The starting design is a 68-residue minibinder whose two helices, joined by a short loop, lie against the helices of the bacterial flagellar basal-body rod protein FlgC.

Target sequence: MKISEIVDIGVSGLLAQRARMAATASNLANAQTTRTPEGGPYRRRDPVFTTSAVGGPFADRLSRAVRKVEVARVALDPRPALTRFDPGHPDADDQGHVALPRVNTVEELSNMMSASRAYQANLLILRKAREMARAALGIGS

Starting binder sequence: MTDEEGRALLRAGLDLARRFERLAGLMLDSFERDEFGASDAIDREEDAVDRQYEESMAFFARELEAAR

Predicted structure:
């Protein structure tokens, strides 16, 4: 596997996990947001990823098996909002119900931590590529 | 979870993500210029990222336990 392919894998992974962290952070911050500029409650964001091959057909087995990841888009949750009876709420409808986001705080925190751990793993890939490049160039440390 | 806790989690998550992105950019630029491993700036940013990662993960873990 070439150093450039290892760098591509690491960078694509970092960008993917950054997108996941940003989406999860937004979901957590807006878990109780009943009104948005677009109208209605905040809709949960979910990054959608795709993969692509790194090495060509003559690459070694590791290179052919390893895939880089890219963000294809950020999806909004299509499910209807939850409702709560809260007639005193400024965003309550004529029936006294407030539309709430479909955000589970425990799940979002777990997703944030999972994305952070995956980000760190991708940084280790880039650190390894850096070590290999330094060794090949004869530069110390 | 309070609104204040939510804002703190957002800030911590976004700050960590920006830190990661800065380091990734420095590394990518260095590799593109064939300057692999020749940057003290990358070494310093790696140390800063490691510290912030540990602090942020500790914060997230406390908030997750409180939310359970």
């Amino acid at each position: 596997m070439k150093i450039s392919e290892i760098v591509d894998i690491g960078v694509s992974g970092l960008l993917a996990q950054r997108a996941r962290m940003a989406a999860t952070a937004s979901n957590l911050a807006n878990a109780q947001t009943t009104r948005t500029p677009e109208g209605g409650p905040y809709r949960r964001r979910d990054p959608v990823f795709t993969t692509s091959a790194v090495g060509g057909p003559f690459a070694d087995r590791l290179s052919r098996a390893v895939r880089k990841v890219e963000v294809a888009r950020v999806a909004l949750d299509p499910r209807p909002a939850l409702t709560r009876f809260d007639p005193g709420h400024p965003d309550a409808d004529d029936q006294g119900h407030v539309a709430l986001p479909r955000v589970n705080t425990v799940e979002e925190l777990s997703n944030m931590m999972s994305a952070s751990r995956a980000y760190q793993a991708n940084l280790l890939i880039l650190r390894k590529a850096r070590e290999m490049a330094r060794a090949a160039l004869g530069i110390g440390s | 979870m309070t609104d204040e806790e939510g804002r703190a989690l957002l800030r911590a998550g976004l700050d960590l993500a920006r830190r990661f992105e800065r380091l990734a950019g420095l590394m990518l630029d260095s590799f593109e210029r064939d300057e692999f491993g020749a940057s003290d700036a990358i070494d310093r940013e790696e140390d800063a990222v490691d510290r912030q990662y540990e602090e942020s993960m500790a914060f997230f873990a406390r908030e997750l336990e409180a939310a359970r």

Every structure and binding effect here comes from computation rather than experiment. The binder's first helix sets Leu10, Ala17, Phe20 and Phe31 along a largely nonpolar stretch of the target, and its loop places Phe36 on target Ala133 and Leu137. Its second helix pairs acidic side chains with target Arg127 and Arg130, then runs on toward target Met113 and Leu109. Each trial edits the parent sequence, meaning the best design so far, and is compared with it.

Is F36N+L64Y good or bad for binding? Neither, by prediction. Binder Asn36 gives up the phenyl ring's contacts with target Ala133 and Leu137 and rests on Arg134, while binder Tyr64 keeps target Val106 and Leu109 and adds Met113. A loss and a gain may cancel, or both may matter little. The parent sequence stays.

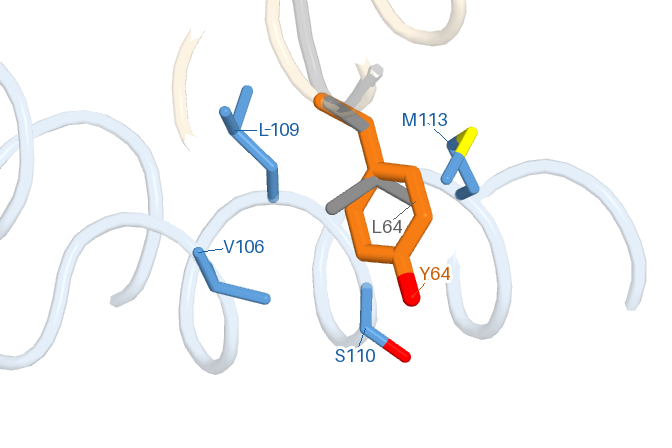
L64Y is shown with target Val106, Leu109, Ser110 and Met113, with the old side chain gray, the new one orange and target residues blue. The close-ups each come from a single predicted structure, whose polar contacts are dashed; only those that persist from model to model count as bonds in the text.

Should E46D+F60Y bind worse than the parent sequence? No, it is expected to bind about as well, and it is not kept. The shorter binder Asp46 holds its salt bridge to target Arg127 but loses the one to Arg130, while binder Asp43 gains one to target Arg134. Binder Tyr60 covers target Met112 and Met113 just as phenylalanine does.

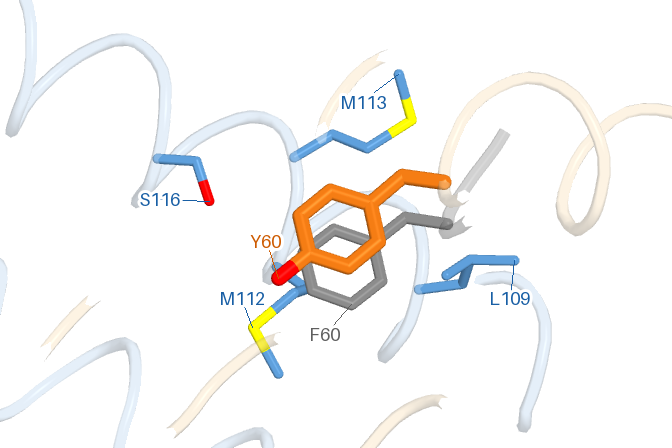
F60Y is shown with target Leu109, Met112, Met113 and Ser116.

What does A38P+E63M do to affinity? It raises predicted affinity greatly, and both edits are carried forward. Binder Pro38 only grazes the target, and Met63 lies on target Leu109 as glutamate does, so their own contacts explain little. Elsewhere, binder Ser30 and Phe36 gain hydrogen bonds to target Arg130 and Arg134, respectively, while salt bridges to Arg130 disappear. Proline restricts the backbone and may settle the loop in a useful shape, but neither edit is tested alone.

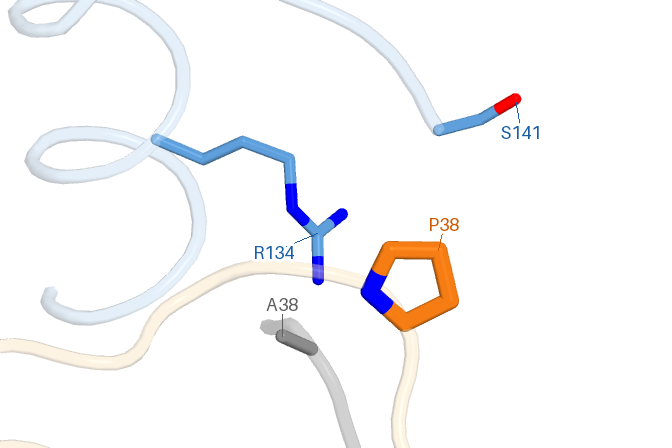
A38P is shown with target Arg134 and Ser141, the old binder laid onto the new pose.

Does G37D+M63K help or hurt? Neither, in the model, so it is set aside. Binder position 37 hydrogen-bonds to target Arg130 through the backbone, with glycine or aspartate. Binder Lys63 still leans on target Leu109, presumably because lysine, like methionine and glutamate, has a nonpolar stem.

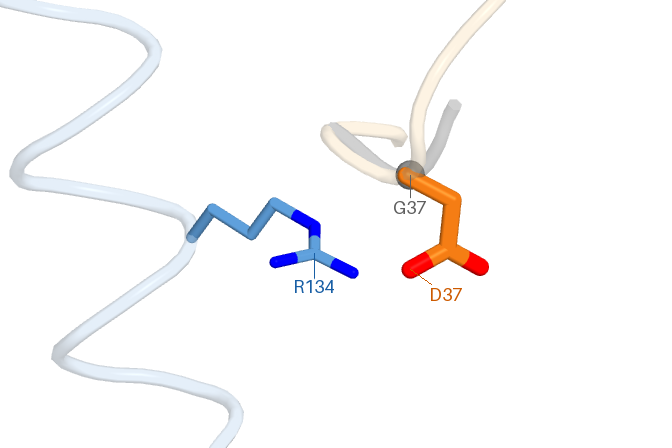
G37D is shown with target Arg134.

Would F20I+A24L bind less well than the parent sequence? Yes, predicted binding is worse, and the pair is dropped. Binder Ile20 keeps target Tyr119 and Leu123 but loses Gln120, while binder Leu24 makes fuller contact with target Leu14 than alanine does. The branched isoleucine may fill the ring's space poorly, though added bulk at position 24 could also be responsible.

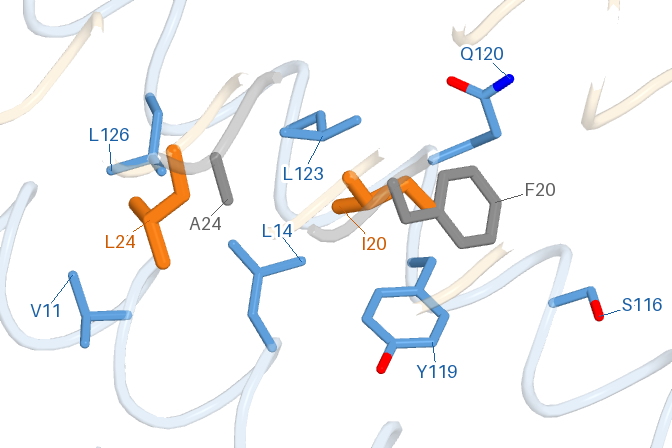
F20I+A24L is shown with target residues including Leu14, Tyr119, Gln120 and Leu123.

How does L9V+A17L affect affinity? Computed affinity rises, and this variant becomes the parent sequence. Binder Val9 retains contact with target Leu109. Where binder Ala17 meets only target Met21, Leu17 also reaches Arg18 and Tyr119, and nearby binder Glu21 gains a hydrogen bond to that tyrosine. Leucine plausibly fills space that a methyl group leaves open, although the pair does not separate its effect from valine's.

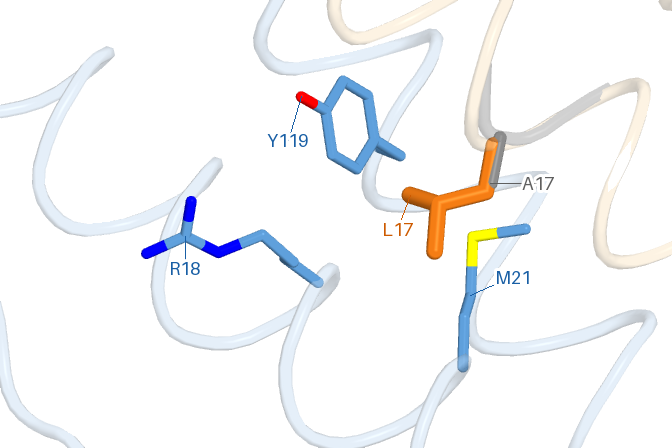
A17L is shown with target Arg18, Met21 and Tyr119.

Is L16E+F20W good or bad for binding? Bad, by prediction, so it is not kept. Binder Glu16 adds a hydrogen bond to target Ser116, which leucine only brushes, but binder Trp20 loses target Gln120 and Leu123. The larger ring may fit awkwardly, and a charge beside nonpolar target Met21 may cost more than the new bond repays.

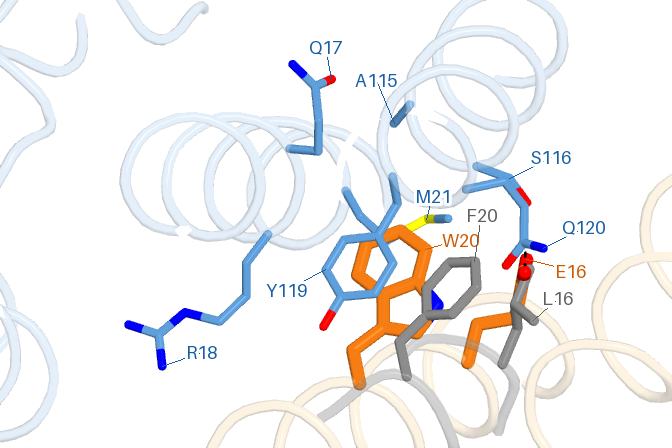
L16E+F20W is shown with target residues including Met21, Ser116, Tyr119 and Gln120.

Should E21Q+D50Y weaken binding? No, modelled binding is about the same, and the parent sequence stands. Binder Gln21 stays against target Arg18 but loses the salt bridge, along with the hydrogen bond to target Tyr119. Binder Tyr50 abandons aspartate's links to target Gln120 and Arg127. These polar pairings seem to add little, perhaps because water competes well for them.

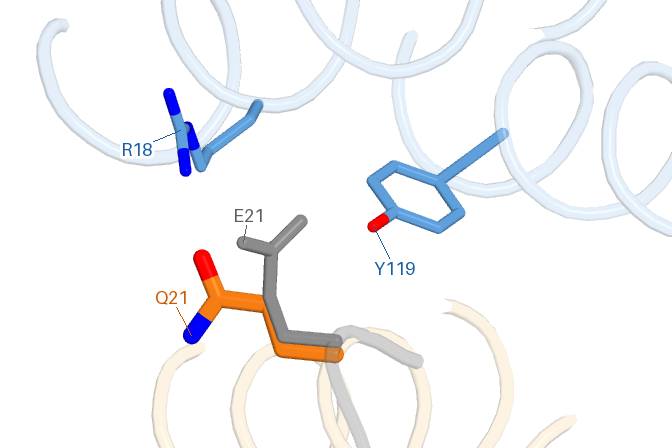
E21Q is shown with target Arg18 and Tyr119.

What does F36Y+Y53S do to affinity? It leaves predicted affinity about level, and neither edit is retained. Binder Tyr36 keeps phenylalanine's neighbors and adds target Arg130, but loses the backbone hydrogen bond to Arg134. Binder Ser53 trades a ring lying across target Ser116, Arg117 and Gln120 for a hydrogen bond to Gln120. A large side chain at the interface can thus prove replaceable.

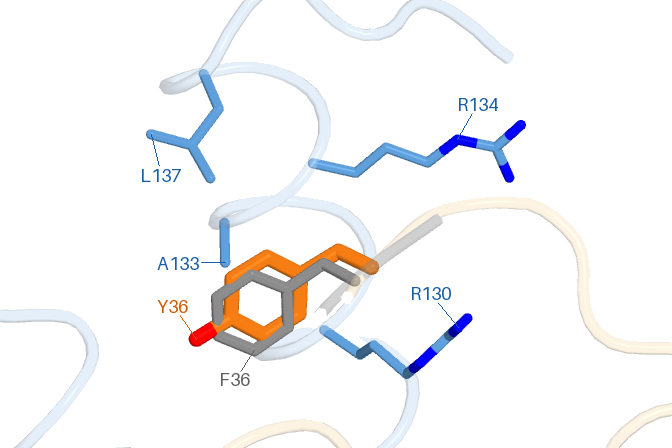
F36Y is shown with target Arg130, Ala133, Arg134 and Leu137.

Does F20Y+F36H help or hurt? It hurts computed binding and is dropped. Binder His36 preserves phenylalanine's contacts, and binder Tyr20 adds hydrogen bonds to target Gln120 and the backbone of Ser116. However, binder Tyr53 loses target Ser116, and binder Ser30 loses its bond to target Arg130. Accommodating the hydroxyl may disturb neighboring residues, or the more polar histidine may suit its patch less well.

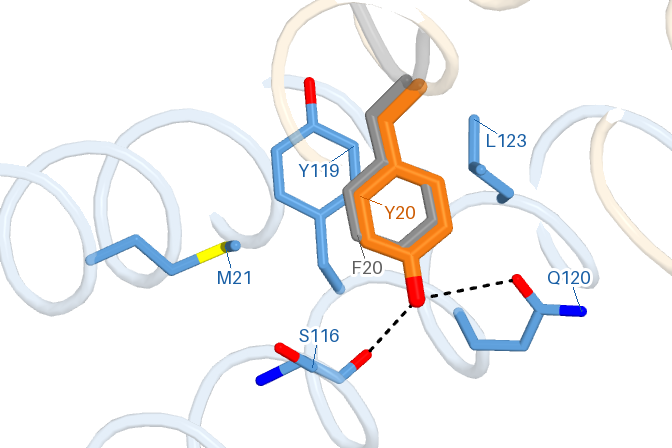
F20Y is shown with target Met21, Ser116, Tyr119, Gln120 and Leu123.

Is F31V+F36I likely to bind worse than the parent sequence? Yes, it is predicted to, so it is left behind. Binder Val31 keeps target Arg130 but no longer reaches Val7 or Ala129, and binder Ile36 loses target Leu137. Both replacements are hydrophobic, which suggests that reach matters as well as nonpolar character at one or both sites.

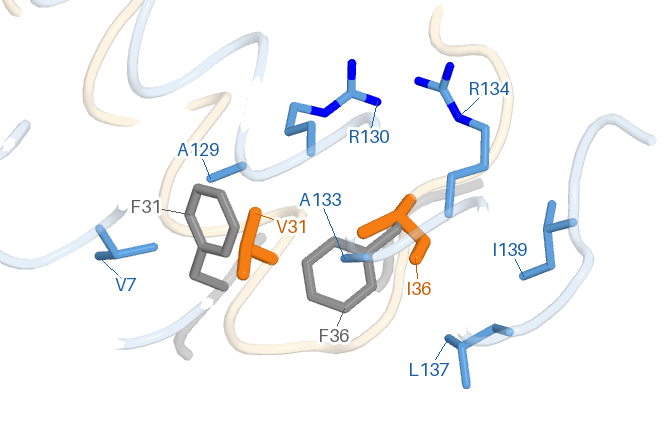
F31V+F36I is shown with target residues including Val7, Ala129, Ala133 and Leu137.

How does L14R+A61R affect affinity? Expected affinity hardly moves, and the parent sequence stays. Binder Arg14 loses leucine's contact with target Ala25 and finds no lasting partner, while binder Arg61, like alanine, only skims target Met113. Both positions probably lie near enough to the rim for a charge to point into water.

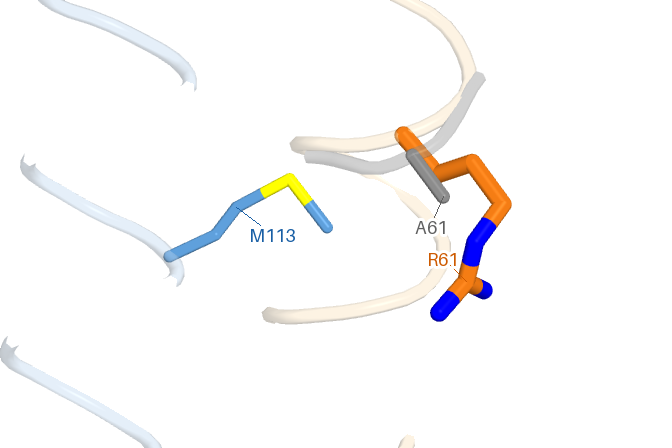
A61R is shown with target Met113.

Is L17A+G37E good or bad for binding? Bad, in the model, and it is not kept. Binder Ala17 loses target Tyr119 and scarcely reaches Arg18 and Met21, and binder Glu21 loses its bond to that tyrosine. Binder Glu37 keeps the backbone bond to target Arg130 and adds contact with Ile139. This agrees with the earlier suggestion that Leu17 fills useful space, though a second edit again accompanies it.

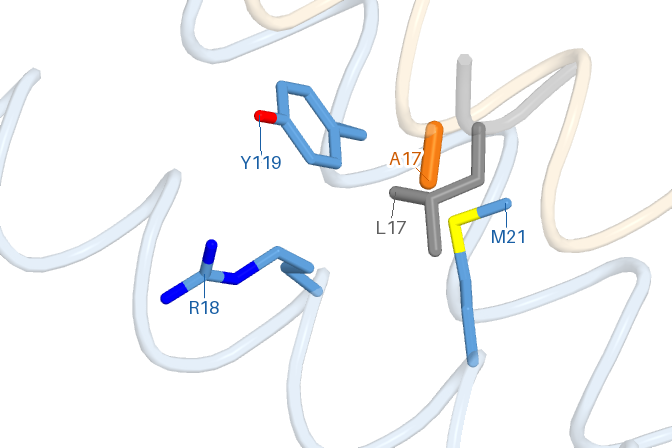
L17A is shown with target Arg18, Met21 and Tyr119.

Should E21G+F60W bind worse than the parent sequence? No, the prediction is about even, so nothing is carried forward. Binder Gly21 gives up the salt bridge to target Arg18 and the hydrogen bond to Tyr119, another sign that these are dispensable. Binder Trp60 lies on target Leu109, Met112 and Met113, as phenylalanine does, so this surface appears to accept rings of different sizes.

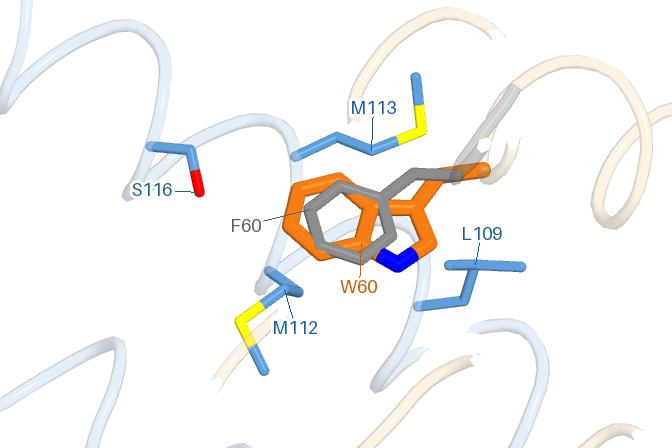
F60W is shown with target Leu109, Met112, Met113 and Ser116.

What does F20L+M57L do to affinity? It lowers predicted affinity sharply, and the pair is discarded. Binder Leu20 holds target Tyr119 and Leu123 but loses Met21, Ser116 and Gln120. Binder Leu57 keeps target Met113 and loses Arg117, and binder Asp50 loses its salt bridge to target Arg127. A likely cause is that leucine cannot span the site that the flat ring covers, though the edit at position 57 may contribute.

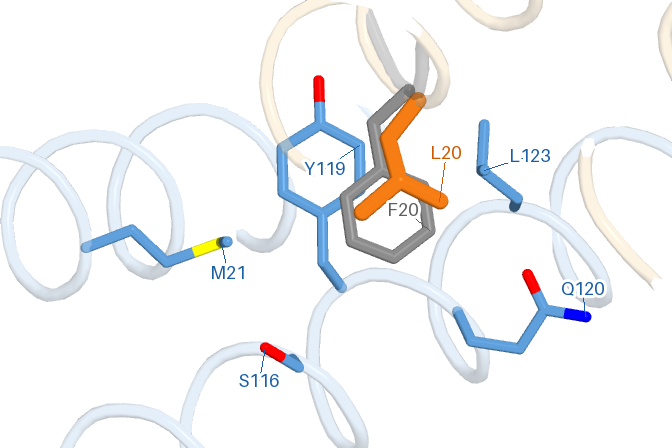
F20L is shown with target Met21, Ser116, Tyr119, Gln120 and Leu123.

Does F20R+M27L help or hurt? Neither, as computed, and the parent sequence stands. Binder Arg20 loses target Met21 but lies along Tyr119 and Leu123 and hydrogen-bonds to Ser116 and Gln120. Its long stem and flat polar tip may together substitute for the ring. Binder Leu27 keeps target Leu126 and Arg127 while losing Arg130.

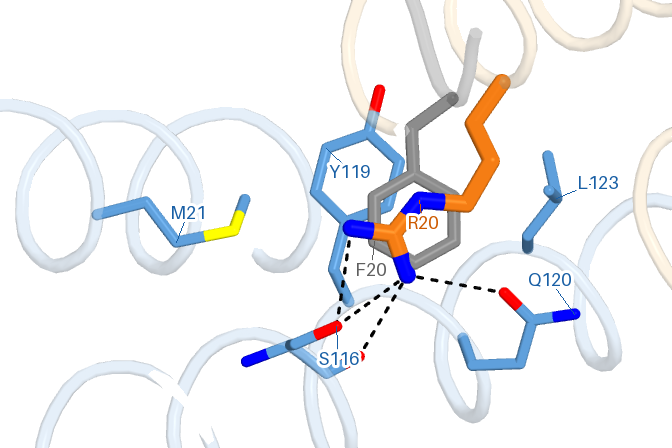
F20R is shown with target Met21, Ser116, Tyr119, Gln120 and Leu123.

Would L10A+M63E weaken binding? No, it is predicted to bind better, and both edits enter the parent sequence. Binder Ala10 still meets target Ala25 and Ala29, while binder Met1, Asp3 and Arg7 gain contacts with target Leu109, Gln32 and Ala29, respectively. The smaller side chain may let this end of the helix sit closer. Binder Glu63 also regains a contact with target Leu109 that is faint with methionine, so either edit could be responsible.

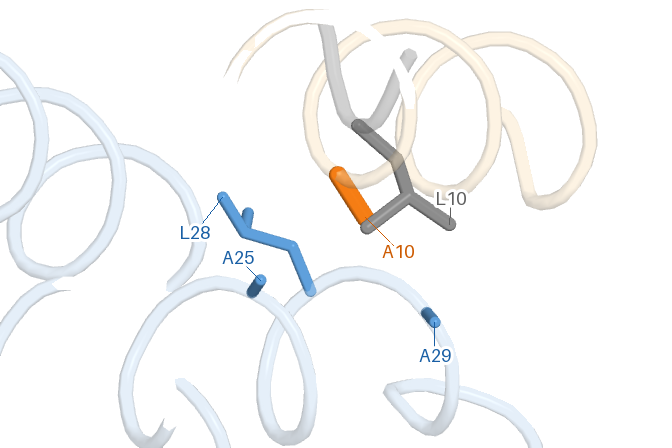
L10A is shown with target Ala25, Leu28 and Ala29.

How does I42D+M57S affect affinity? Modelled affinity is about unchanged, and the edits are not kept. Binder Asp42 loses isoleucine's contact with target Arg130, and binder Ser57 loses methionine's with target Met113. Binder Met27 and Glu46 settle against target Arg130 and Arg127, respectively, which may compensate.

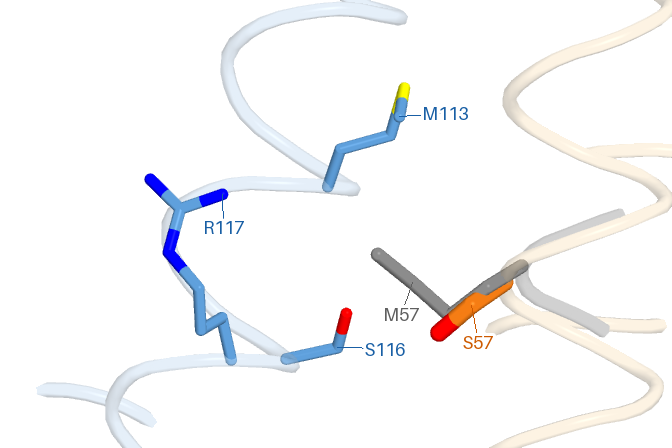
M57S is shown with target Met113, Ser116 and Arg117.

The best design overall carries L9V+L10A+A17L+A38P, with position 63 back at its starting glutamate. It is predicted to bind far better than the start, and its interface is modelled with confidence.

Final binder sequence: MTDEEGRAVARAGLDLLRRFERLAGLMLDSFERDEFGPSDAIDREEDAVDRQYEESMAFFARELEAAR

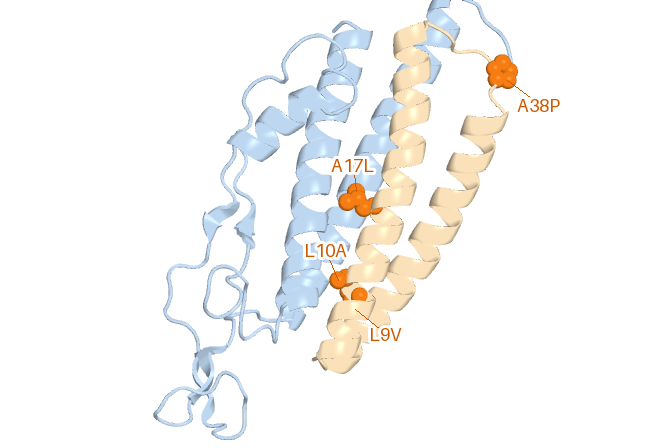
The whole final complex is shown with the target pale blue, the binder pale orange and side chains that differ from the start as orange spheres.

Because the edits come in pairs, what FlgC wants at any one position remains an inference. The predictions favor a well-filled center around target Met21, Tyr119 and Leu123, with leucine at binder position 17 and phenylalanine at 20. Variants with isoleucine, leucine, tryptophan or tyrosine at 20 all fare worse, and only the one with arginine holds level. They also favor small nonpolar residues at binder positions 9 and 10, proline at loop position 38, and rings at 31 and 36 that reach target Val7, Ala129, Ala133 and Leu137, though position 36 tolerates some change.

The second helix appears more permissive: binder position 60 accepts each aromatic ring tried, and variants with serine at 53 or 57 hold level. Salt bridges from binder positions 21 and 50 also seem optional. The predictions argue against shortening the side chains at binder positions 17, 20 and 31, and against assuming that an extra hydrogen bond will make up for a poorer fit.